Researcher: This site on the protein with UniProt accession Q9YH85 mixes aromatic rings with charged side chains, so an antibody has to cover greasy surface while accommodating the polar groups beside it.

The target sequence is: ASCIVSGYGHYLTFDGFSFDFQSSCALVLCTTIHGACERSDTFPTFTVTVTAKNEDRDTSLACVVKQVEVEVFNYYIVIHRAYKYTVMINNERLYLPLKLGQGKVNIFAFGFHIVVETDFGLKVVYDWKTFLSVTIPRSFQNLTYGLCGRYNGNPDDDLVAAGGTPRFGVTDFVQSWAKRDTFCR

The starting Fv is: VH: QVQLVQSGAEVKKPGSSVKVSCKASGYTFSSYFMSWVRQAPGQGLEWIGGIIPEFGVTLYNAKFQGRVTITVDKSTTTAYMELSSLRSEDTAVYFCAREPGRTLPLGMDVWGQGTTVTVSS VL: DIQMTQSPSSLSASVGDRVTITCKASQSIDSILAWYQQKPGKAPKFLIYAASSLQSGVPDRFSGSGSGTDFTLTISSLQPEDFATYFCQQLYMIPGTFGQGTKLEIK

Computed backbone of the complex, before any changes:
């Protein structure tokens, strides 16, 4: 299944729920680190974080994906649109292509995209501008949290896990998945 | 032998749609990015969009966003470009072209022969 | 969008001449630039990638140089079959913009 972030702050969850939200906060898009079972050696743990920025000359509609962070295995990967065809790995800037851990993580360009893929099937595709997709295998059903939802086939509960209350609009949901350390919104 | 073979010329009326096909052969289809480029009569080249066949991820020139749909059929190794709401200024030769994947962007190393689309009332 | 400006728009040269065509980007594209040759009625032919690397099967008389914003394509000894229009393309960011073309006429 795939979760998509696209222009104008548009989000599409793993279960097909869509919503719009514009934020400059670093937002947890998809994580397995939110319950005891997500730390099993049987299931790899990861977190994908997205940071958007409104760069509008004519309207406030030019919402770009400024930065994508992928935490997986012992790697902290930062992809920033200002530094095309490079990534930060554990605070060191490196040029593509990269093969980490003898193929556990591969990072490469493909057309106008950067691709991060892991040996367990996580795939992150980013166009350096407005499009970001996160794809995970079916084995992660019911194991993920974040803006991409729960991946349980039910779009109605995608907004619940972080915000806690079922009647909530998008604002409370998104804010519950914001990382700290930014003055955002 | 690596080649891209496109569908034949089309004559269309304004407001209609056209779907151009591009049959790839002689290489691993999913290992290459597939782009569509057009050239109006007497004009330069204009990139329309493209697709990563392995992941099904599309990317479009904003000029064409909302009017263009690029797809692939991996079983027939064929790419398609559909352009809707045609106008006279869409009259052009439309090319498919591949670019090696899993590397820095290098350029379009193999091109189709082109498909002439004429939009006239 | 990154604008690609070629110079000159056209030129005439004799067989054996050294010809230089330039391409200027509106912002840095590192070295992520390709050159193509197109003859009338034909699809473009790939010549140069990564600003300076020669595609397989392309004659040694073709060369490319440059990085950042200023790029050149050079034909060291012009041949009759080099009559064509030449295009640069940046592949640094979407949309992958082409230069307007340089028409090379052989006299």
């Amino acid at each position: 299944a795939s979760c998509i972030v696209s222009g104008y702050g548009h989000y599409l969850t793993f279960d097909g729920f869509s919503f719009d939200f514009q934020s400059s906060c670093a937002l947890v898009l998809c994580t397995t680190i939110h319950g005891a079972c997500e730390r099993s050696d049987t299931f790899p743990t990861f977190t994908v974080t997205v940071t958007a920025k409104n760069e509008d000359r004519d309207t406030s509609l030019a919402c770009v994906v400024k930065q994508v962070e992928v935490e997986v295995f012992n790697y902290y990967i930062v992809i920033h649109r200002a530094y095309k065809y490079t990534v930060m790995i554990n605070n060191e800037r490196l040029y593509l292509p990269l093969k980490l851990g003898q193929g556990k993580v591969n990072i490469f360009a493909f057309g106008f995209h950067i691709v991060v893929e892991t040996d367990f099937g996580l795939k992150v595709v980013y166009d350096w501008k407005t499009f970001l997709s996160v794809t995970i295998p079916r084995s992660f059903q019911n194991l993920t949290y974040g803006l991409c939802g729960r991946y349980n086939g039910n779009p109605d509960d995608d907004l619940v896990a972080a915000g806690g209350t079922p009647r909530f609009g998008v604002t409370d949901f998104v804010q519950s998945w914001a990382k700290r350390d930014t003055f955002c919104r | 032998q690596v080649q891209l073979v496109q569908s034949g010329a089309e004559v269309k009326k304004p407001g209609s749609s056209v779907k151009v096909s591009c049959k790839a052969s002689g290489y691993t289809f999913s290992s290459y990015f597939m782009s569509w480029v057009r050239q109006a009569p007497g004009q330069g080249l204009e990139w329309i969009g493209g697709i990563i066949p392995e992941f099904g991820v599309t990317l479009y020139n904003a000029k064409f966003q909302g009017r263009v749909t690029i797809t692939v059929d991996k079983s027939t190794t064929t790419a398609y470009m559909e352009l809707s709401s045609l106008r006279s200024e869409d009259t052009a030769v439309y090319f498919c072209a591949r670019e090696p994947g899993r590397t820095l962007p290098l350029g379009m190393d193999v091109w189709g022969q082109g498909t002439t689309v004429t939009v006239s009332s | 969008d990154i604008q690609m400006t070629q110079s000159p728009s056209s030129l005439s040269a004799s067989v054996g001449d050294r010809v230089t065509i330039t391409c200027k980007a509106s912002q840095s594209i590192d070295s992520i630039l390709a050159w193509y040759q197109q003859k009338p009625g034909k699809a473009p032919k790939f010549l140069i990638y990564a600003a300076s690397s020669l595609q397989s099967g392309v004659p040694d008389r073709f060369s490319g140089s440059g990085s950042g914003t200023d790029f050149t394509l050079t034909i060291s000894s012009l041949q009759p079959e080099d009559f064509a229009t030449y295009f640069c393309q940046q592949l640094y960011m979407i949309p992958g913009t082409f230069g307007q073309g340089t028409k090379l006429e052989i006299k």

Modeller: The structures and binding effects here are all computed, and none of these antibodies has been made or assayed. HC and LC mark the binder's heavy and light chains, and residues without either label belong to the target. Numbering runs sequentially along each chain.

Researcher: What happens with valine in place of LC Met93?

Modeller: Predicted binding is essentially unchanged, so the start remains the working design. Either side chain rests against the target's Lys84, which suggests that methionine's extra length adds little.

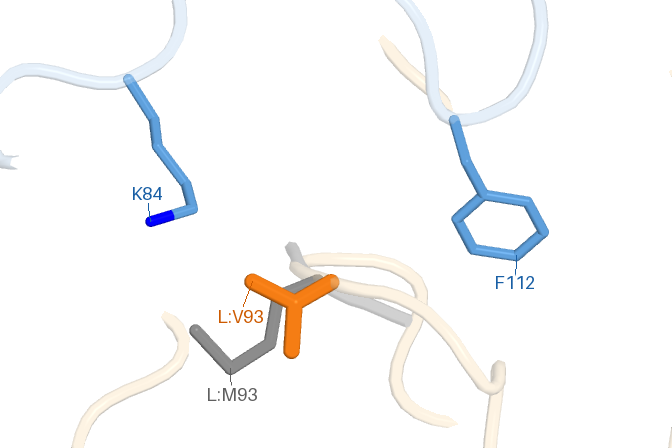
Valine in place of LC Met93, with the old side chain gray, the new one orange and target residues Lys84 and Phe112 blue. Each close-up shows one of several predicted models, with close polar atoms joined by dashes; the discussion ignores those that don't recur across predictions.

Researcher: And valine in place of HC Leu59?

Modeller: That brings a large predicted gain and is carried forward. In CDR-H2, leucine touches Phe112, His113 and Asp127, whereas valine keeps only His113. Elsewhere, HC Leu104 now meets Leu96, HC Pro105 meets Ala109, and LC Ile94 meets Phe112. Leucine's bulky nonpolar tip may have kept other loops from settling.

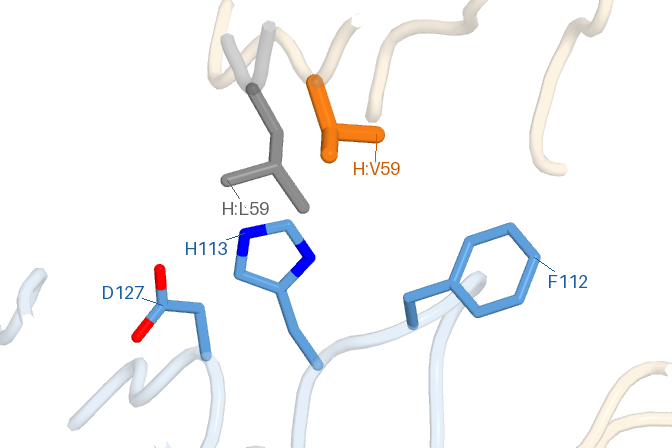
Valine in place of HC Leu59, with target Phe112, His113 and Asp127.

Researcher: How does phenylalanine in place of HC Val57 fare?

Modeller: The calculation is indifferent, and valine stays. The ring keeps this CDR-H2 position's contact with Phe131 and reaches Val125 and Ser133, but both it and HC Val59 lose His113. Those changes may offset each other.

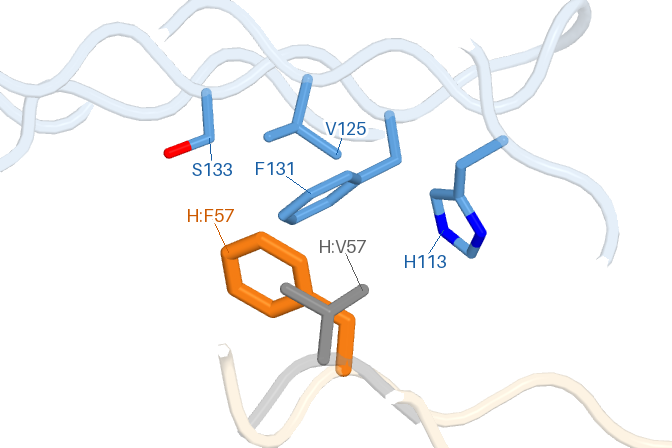
Phenylalanine in place of HC Val57, with target His113, Val125, Phe131 and Ser133.

Researcher: What about valine in place of HC Gly101, in CDR-H3?

Modeller: It is predicted to weaken binding greatly and is dropped. Glycine only grazes Ala109 and Phe110. Valine presses on Phe110 and other contacts appear, but HC Arg102 loses its packing against Phe108 and its backbone hydrogen bond to Ala109. The salt bridge from HC Glu54 to Lys123 also goes. The added side chain probably displaces the loop.

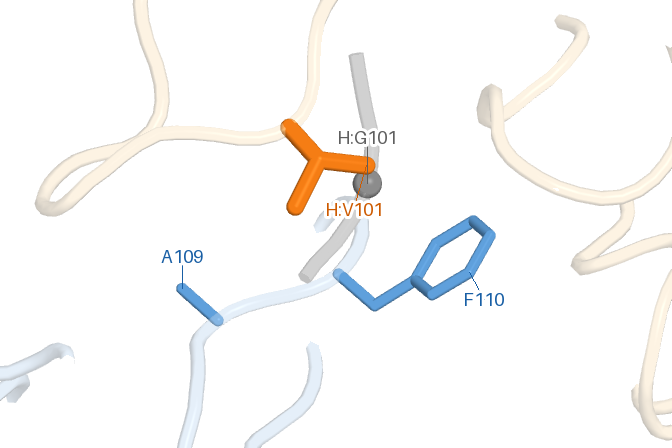
Valine in place of HC Gly101, with target Ala109 and Phe110.

Researcher: What does leucine in place of HC Val57 do?

Modeller: This substitution is favored by the calculation and enters the working design. Valine touches His113 and Phe131, while leucine keeps only Phe131, and HC Val59 slips off His113 too. The contacts alone do not explain the gain.

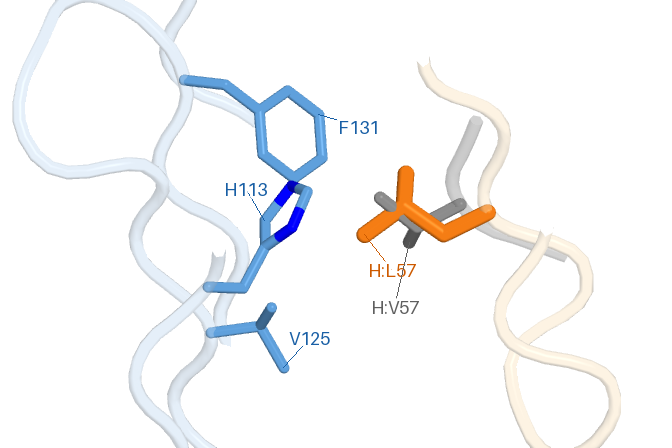
Leucine in place of HC Val57, with target His113, Val125 and Phe131.

Researcher: And glutamine in place of HC Val59?

Modeller: Predicted binding holds level, so valine remains. By now valine only brushes Phe112 and His113. Glutamine lies against both, hydrogen bonding to His113 and the Phe112 backbone. However, HC Phe33 loses Phe112 and HC Glu54 loses its salt bridge, which may cancel any benefit.

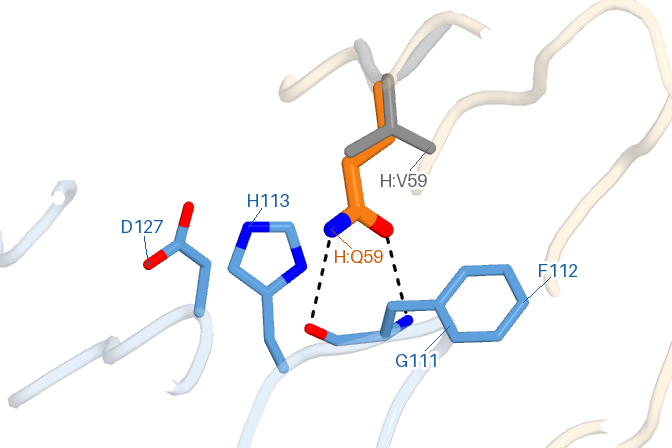
Glutamine in place of HC Val59, with target Gly111, Phe112, His113 and Asp127.

Researcher: How about the shorter amide, asparagine in place of HC Val59?

Modeller: Again there is no appreciable predicted change, and it is not kept. Asparagine makes the same hydrogen bonds, which valine's side chain cannot, and HC Phe33 again leaves Phe112. Polar groups must shed water to pair up, so these bonds may only break even.

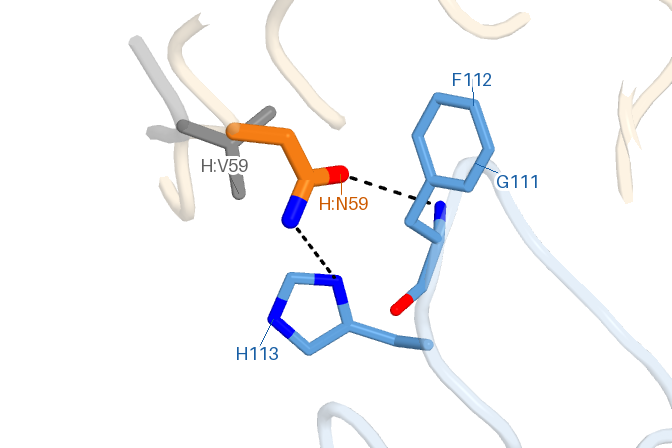
Asparagine in place of HC Val59, with target Gly111, Phe112 and His113.

Researcher: What comes of glutamate in place of HC Phe33 together with methionine in place of HC Phe55?

Modeller: A large predicted loss, and neither is retained. In the working design, HC Phe33 of CDR-H1 covers Phe110, Gly111 and Phe112, while HC Phe55 of CDR-H2 lies on Val115, Lys123 and Val125. The variant cannot be placed reliably, so its contacts are unknown. A charge against that aromatic patch could be costly, but this step cannot separate the two substitutions.

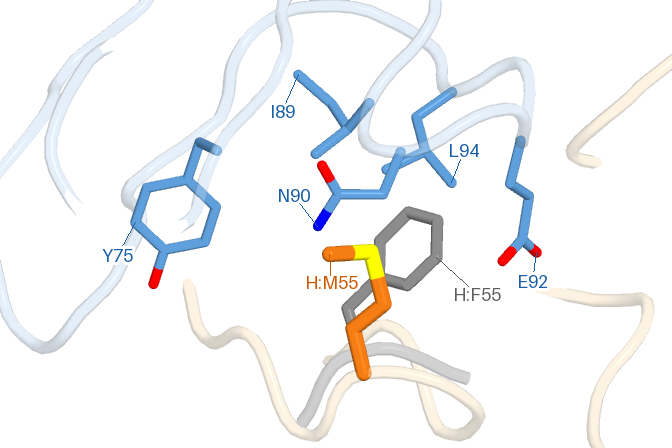
Methionine in place of HC Phe55, with the old binder laid onto the new pose and target Tyr75, Ile89, Asn90, Glu92 and Leu94 drawn.

Researcher: And methionine in place of HC Tyr32, with tyrosine in place of HC Thr103?

Modeller: The pair is strongly disfavored by the calculation and set aside. Either residue at HC 32, in CDR-H1, scarcely reaches Phe110. The new CDR-H3 tyrosine keeps threonine's backbone hydrogen bond to Ala109 and adds contact with Pro97. Yet HC Glu54 loses its bridge to Lys123, HC Phe55 loses Val125, and HC Leu57 loses Phe131. CDR-H2 may be lifting away, though neither substitution can be blamed alone.

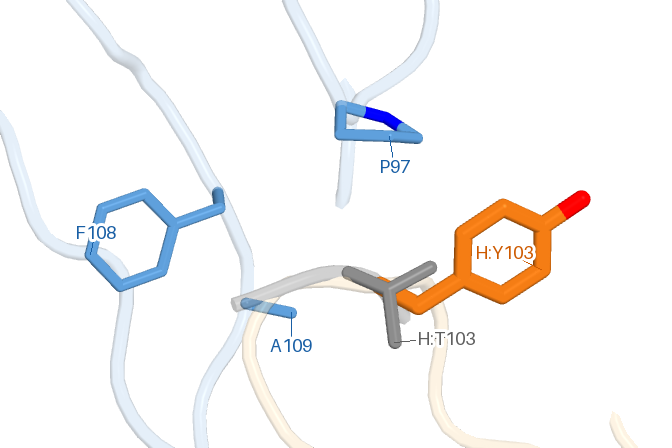
Tyrosine in place of HC Thr103, with target Pro97, Phe108 and Ala109.

Researcher: What about leucine in place of HC Phe55, plus asparagine in place of LC Ile94?

Modeller: Together they leave predicted binding about where it is, and the working design stands. Leucine gives up Val115 and only skims Lys123 and Val125, while the CDR-L3 asparagine touches Phe112 as isoleucine does. HC Phe33 loses Phe112, HC Ile52 loses His113, and the HC Glu54 salt bridge opens. The contacts do not explain why this costs so little.

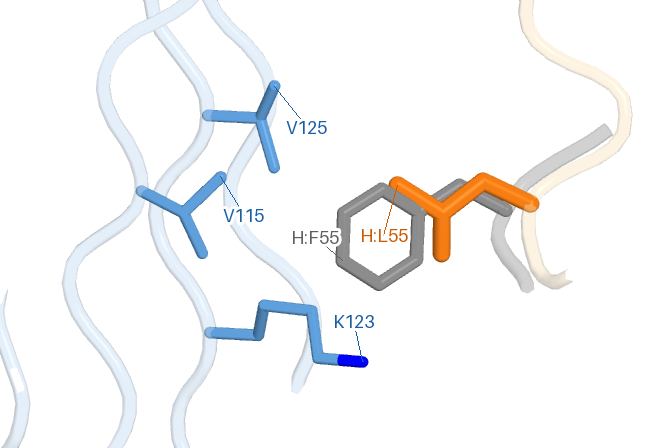
Leucine in place of HC Phe55, with target Val115, Lys123 and Val125.

Researcher: How does aspartate in place of HC Val59 compare?

Modeller: It is predicted to strengthen binding slightly and is adopted. Where valine hardly engages, aspartate sits against Phe112 and hydrogen bonds to His113, although HC Phe33 loses Phe112. A carboxylate may suit the histidine a little better than the amides do, but the margin is small.

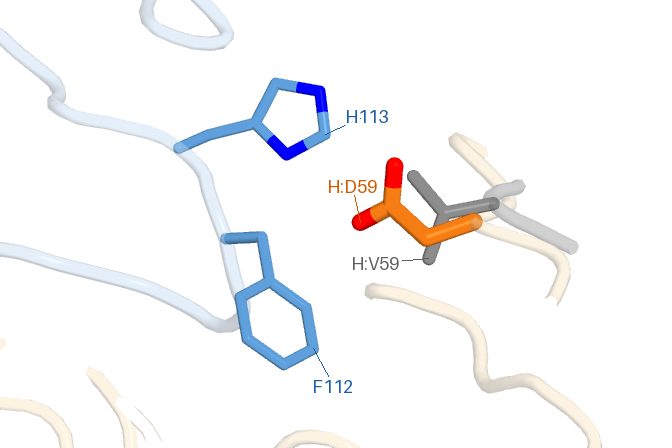
Aspartate in place of HC Val59, with target Phe112 and His113.

Researcher: And serine in place of HC Leu57?

Modeller: This step gives a predicted loss, so leucine stays. Serine gives up Phe131 and merely brushes His113 and Val125. HC Asp59 gains a hydrogen bond to the Phe112 backbone, apparently too little to repay the lost nonpolar contact.

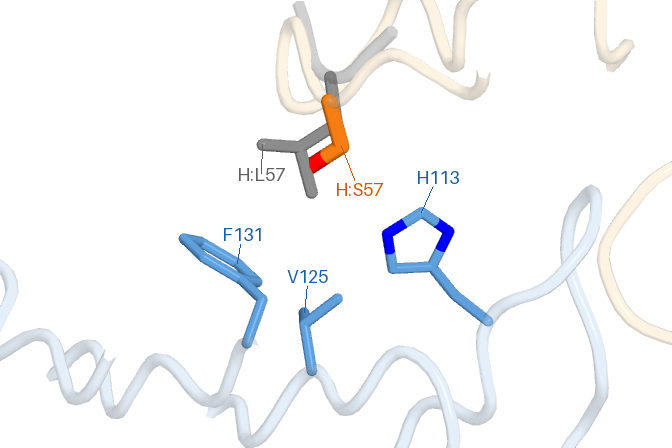
Serine in place of HC Leu57, with target His113, Val125 and Phe131.

Researcher: What does tyrosine in place of HC Phe55 do?

Modeller: The calculation shows no clear preference, and phenylalanine is retained. Tyrosine keeps Lys123 and Val125 but loses Val115. Meanwhile, HC Glu54 no longer sits near the like charge of Glu117, and the LC Leu91 backbone gains a hydrogen bond to Tyr85, so the effects may balance.

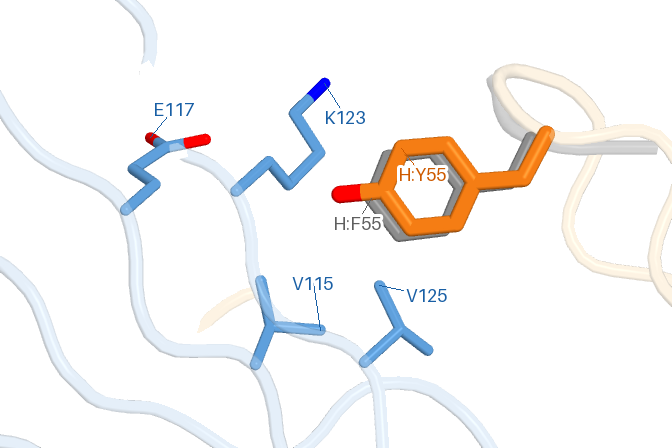
Tyrosine in place of HC Phe55, with target Val115, Glu117, Lys123 and Val125.

Researcher: And asparagine in place of HC Phe33, with glutamate in place of LC Asp30?

Modeller: The combination is predicted to weaken binding and is left out. Asparagine still touches Phe110 and Gly111. The CDR-L1 glutamate, like aspartate, only grazes Lys84, and also brushes Tyr95. LC Met93 gains contact with Lys84, but HC Phe55 loses Lys123 and Val125. Removing the ring is a plausible cause, though nothing isolates it.

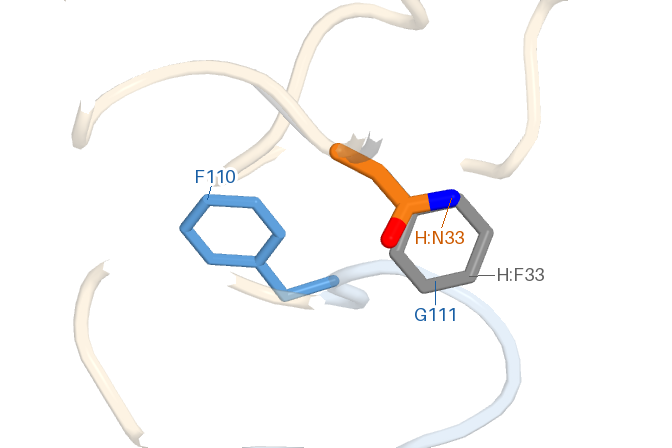
Asparagine in place of HC Phe33, with target Phe110 and Gly111.

Researcher: Which design comes out best overall?

Modeller: The one with leucine in place of HC Val57 and aspartate in place of HC Leu59, a large predicted gain over the start.

Its sequence is: VH: QVQLVQSGAEVKKPGSSVKVSCKASGYTFSSYFMSWVRQAPGQGLEWIGGIIPEFGLTDYNAKFQGRVTITVDKSTTTAYMELSSLRSEDTAVYFCAREPGRTLPLGMDVWGQGTTVTVSS VL: DIQMTQSPSSLSASVGDRVTITCKASQSIDSILAWYQQKPGKAPKFLIYAASSLQSGVPDRFSGSGSGTDFTLTISSLQPEDFATYFCQQLYMIPGTFGQGTKLEIK

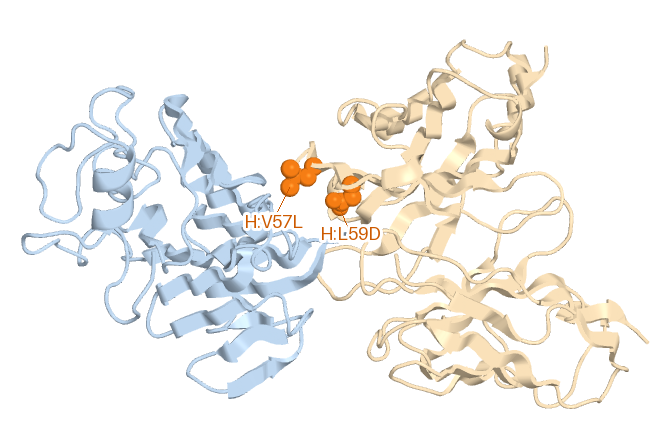
The whole final complex, with the target pale blue, the binder pale orange and side chains that differ from the start as orange spheres.

Researcher: So what does this target want from a binder?

Modeller: The predictions favor a design that covers its aromatic residues with nonpolar side chains. HC Phe33 and HC Ile52 lie on Phe110, and HC Trp47 and LC Ile94 on Phe112, while HC Leu104, HC Pro105, LC Ile32 and LC Tyr92 gather around Tyr85. CDR-H3 pairs its backbone with Ala109, and salt bridges join HC Arg102 to Glu117 and HC Glu54 to Lys123. Most of these positions are never varied, so their importance is inferred.

The clearest computed preferences are leucine at HC 57, glycine over valine at HC 101, and aspartate at HC 59, narrowly ahead of valine, which the amides match. HC 55 accepts phenylalanine or tyrosine. The predictions argue against leucine at HC 59 and serine at HC 57. Less certainly, because the substitutions come in pairs, they also discourage a polar residue at HC 33 and a bulky one at HC 103.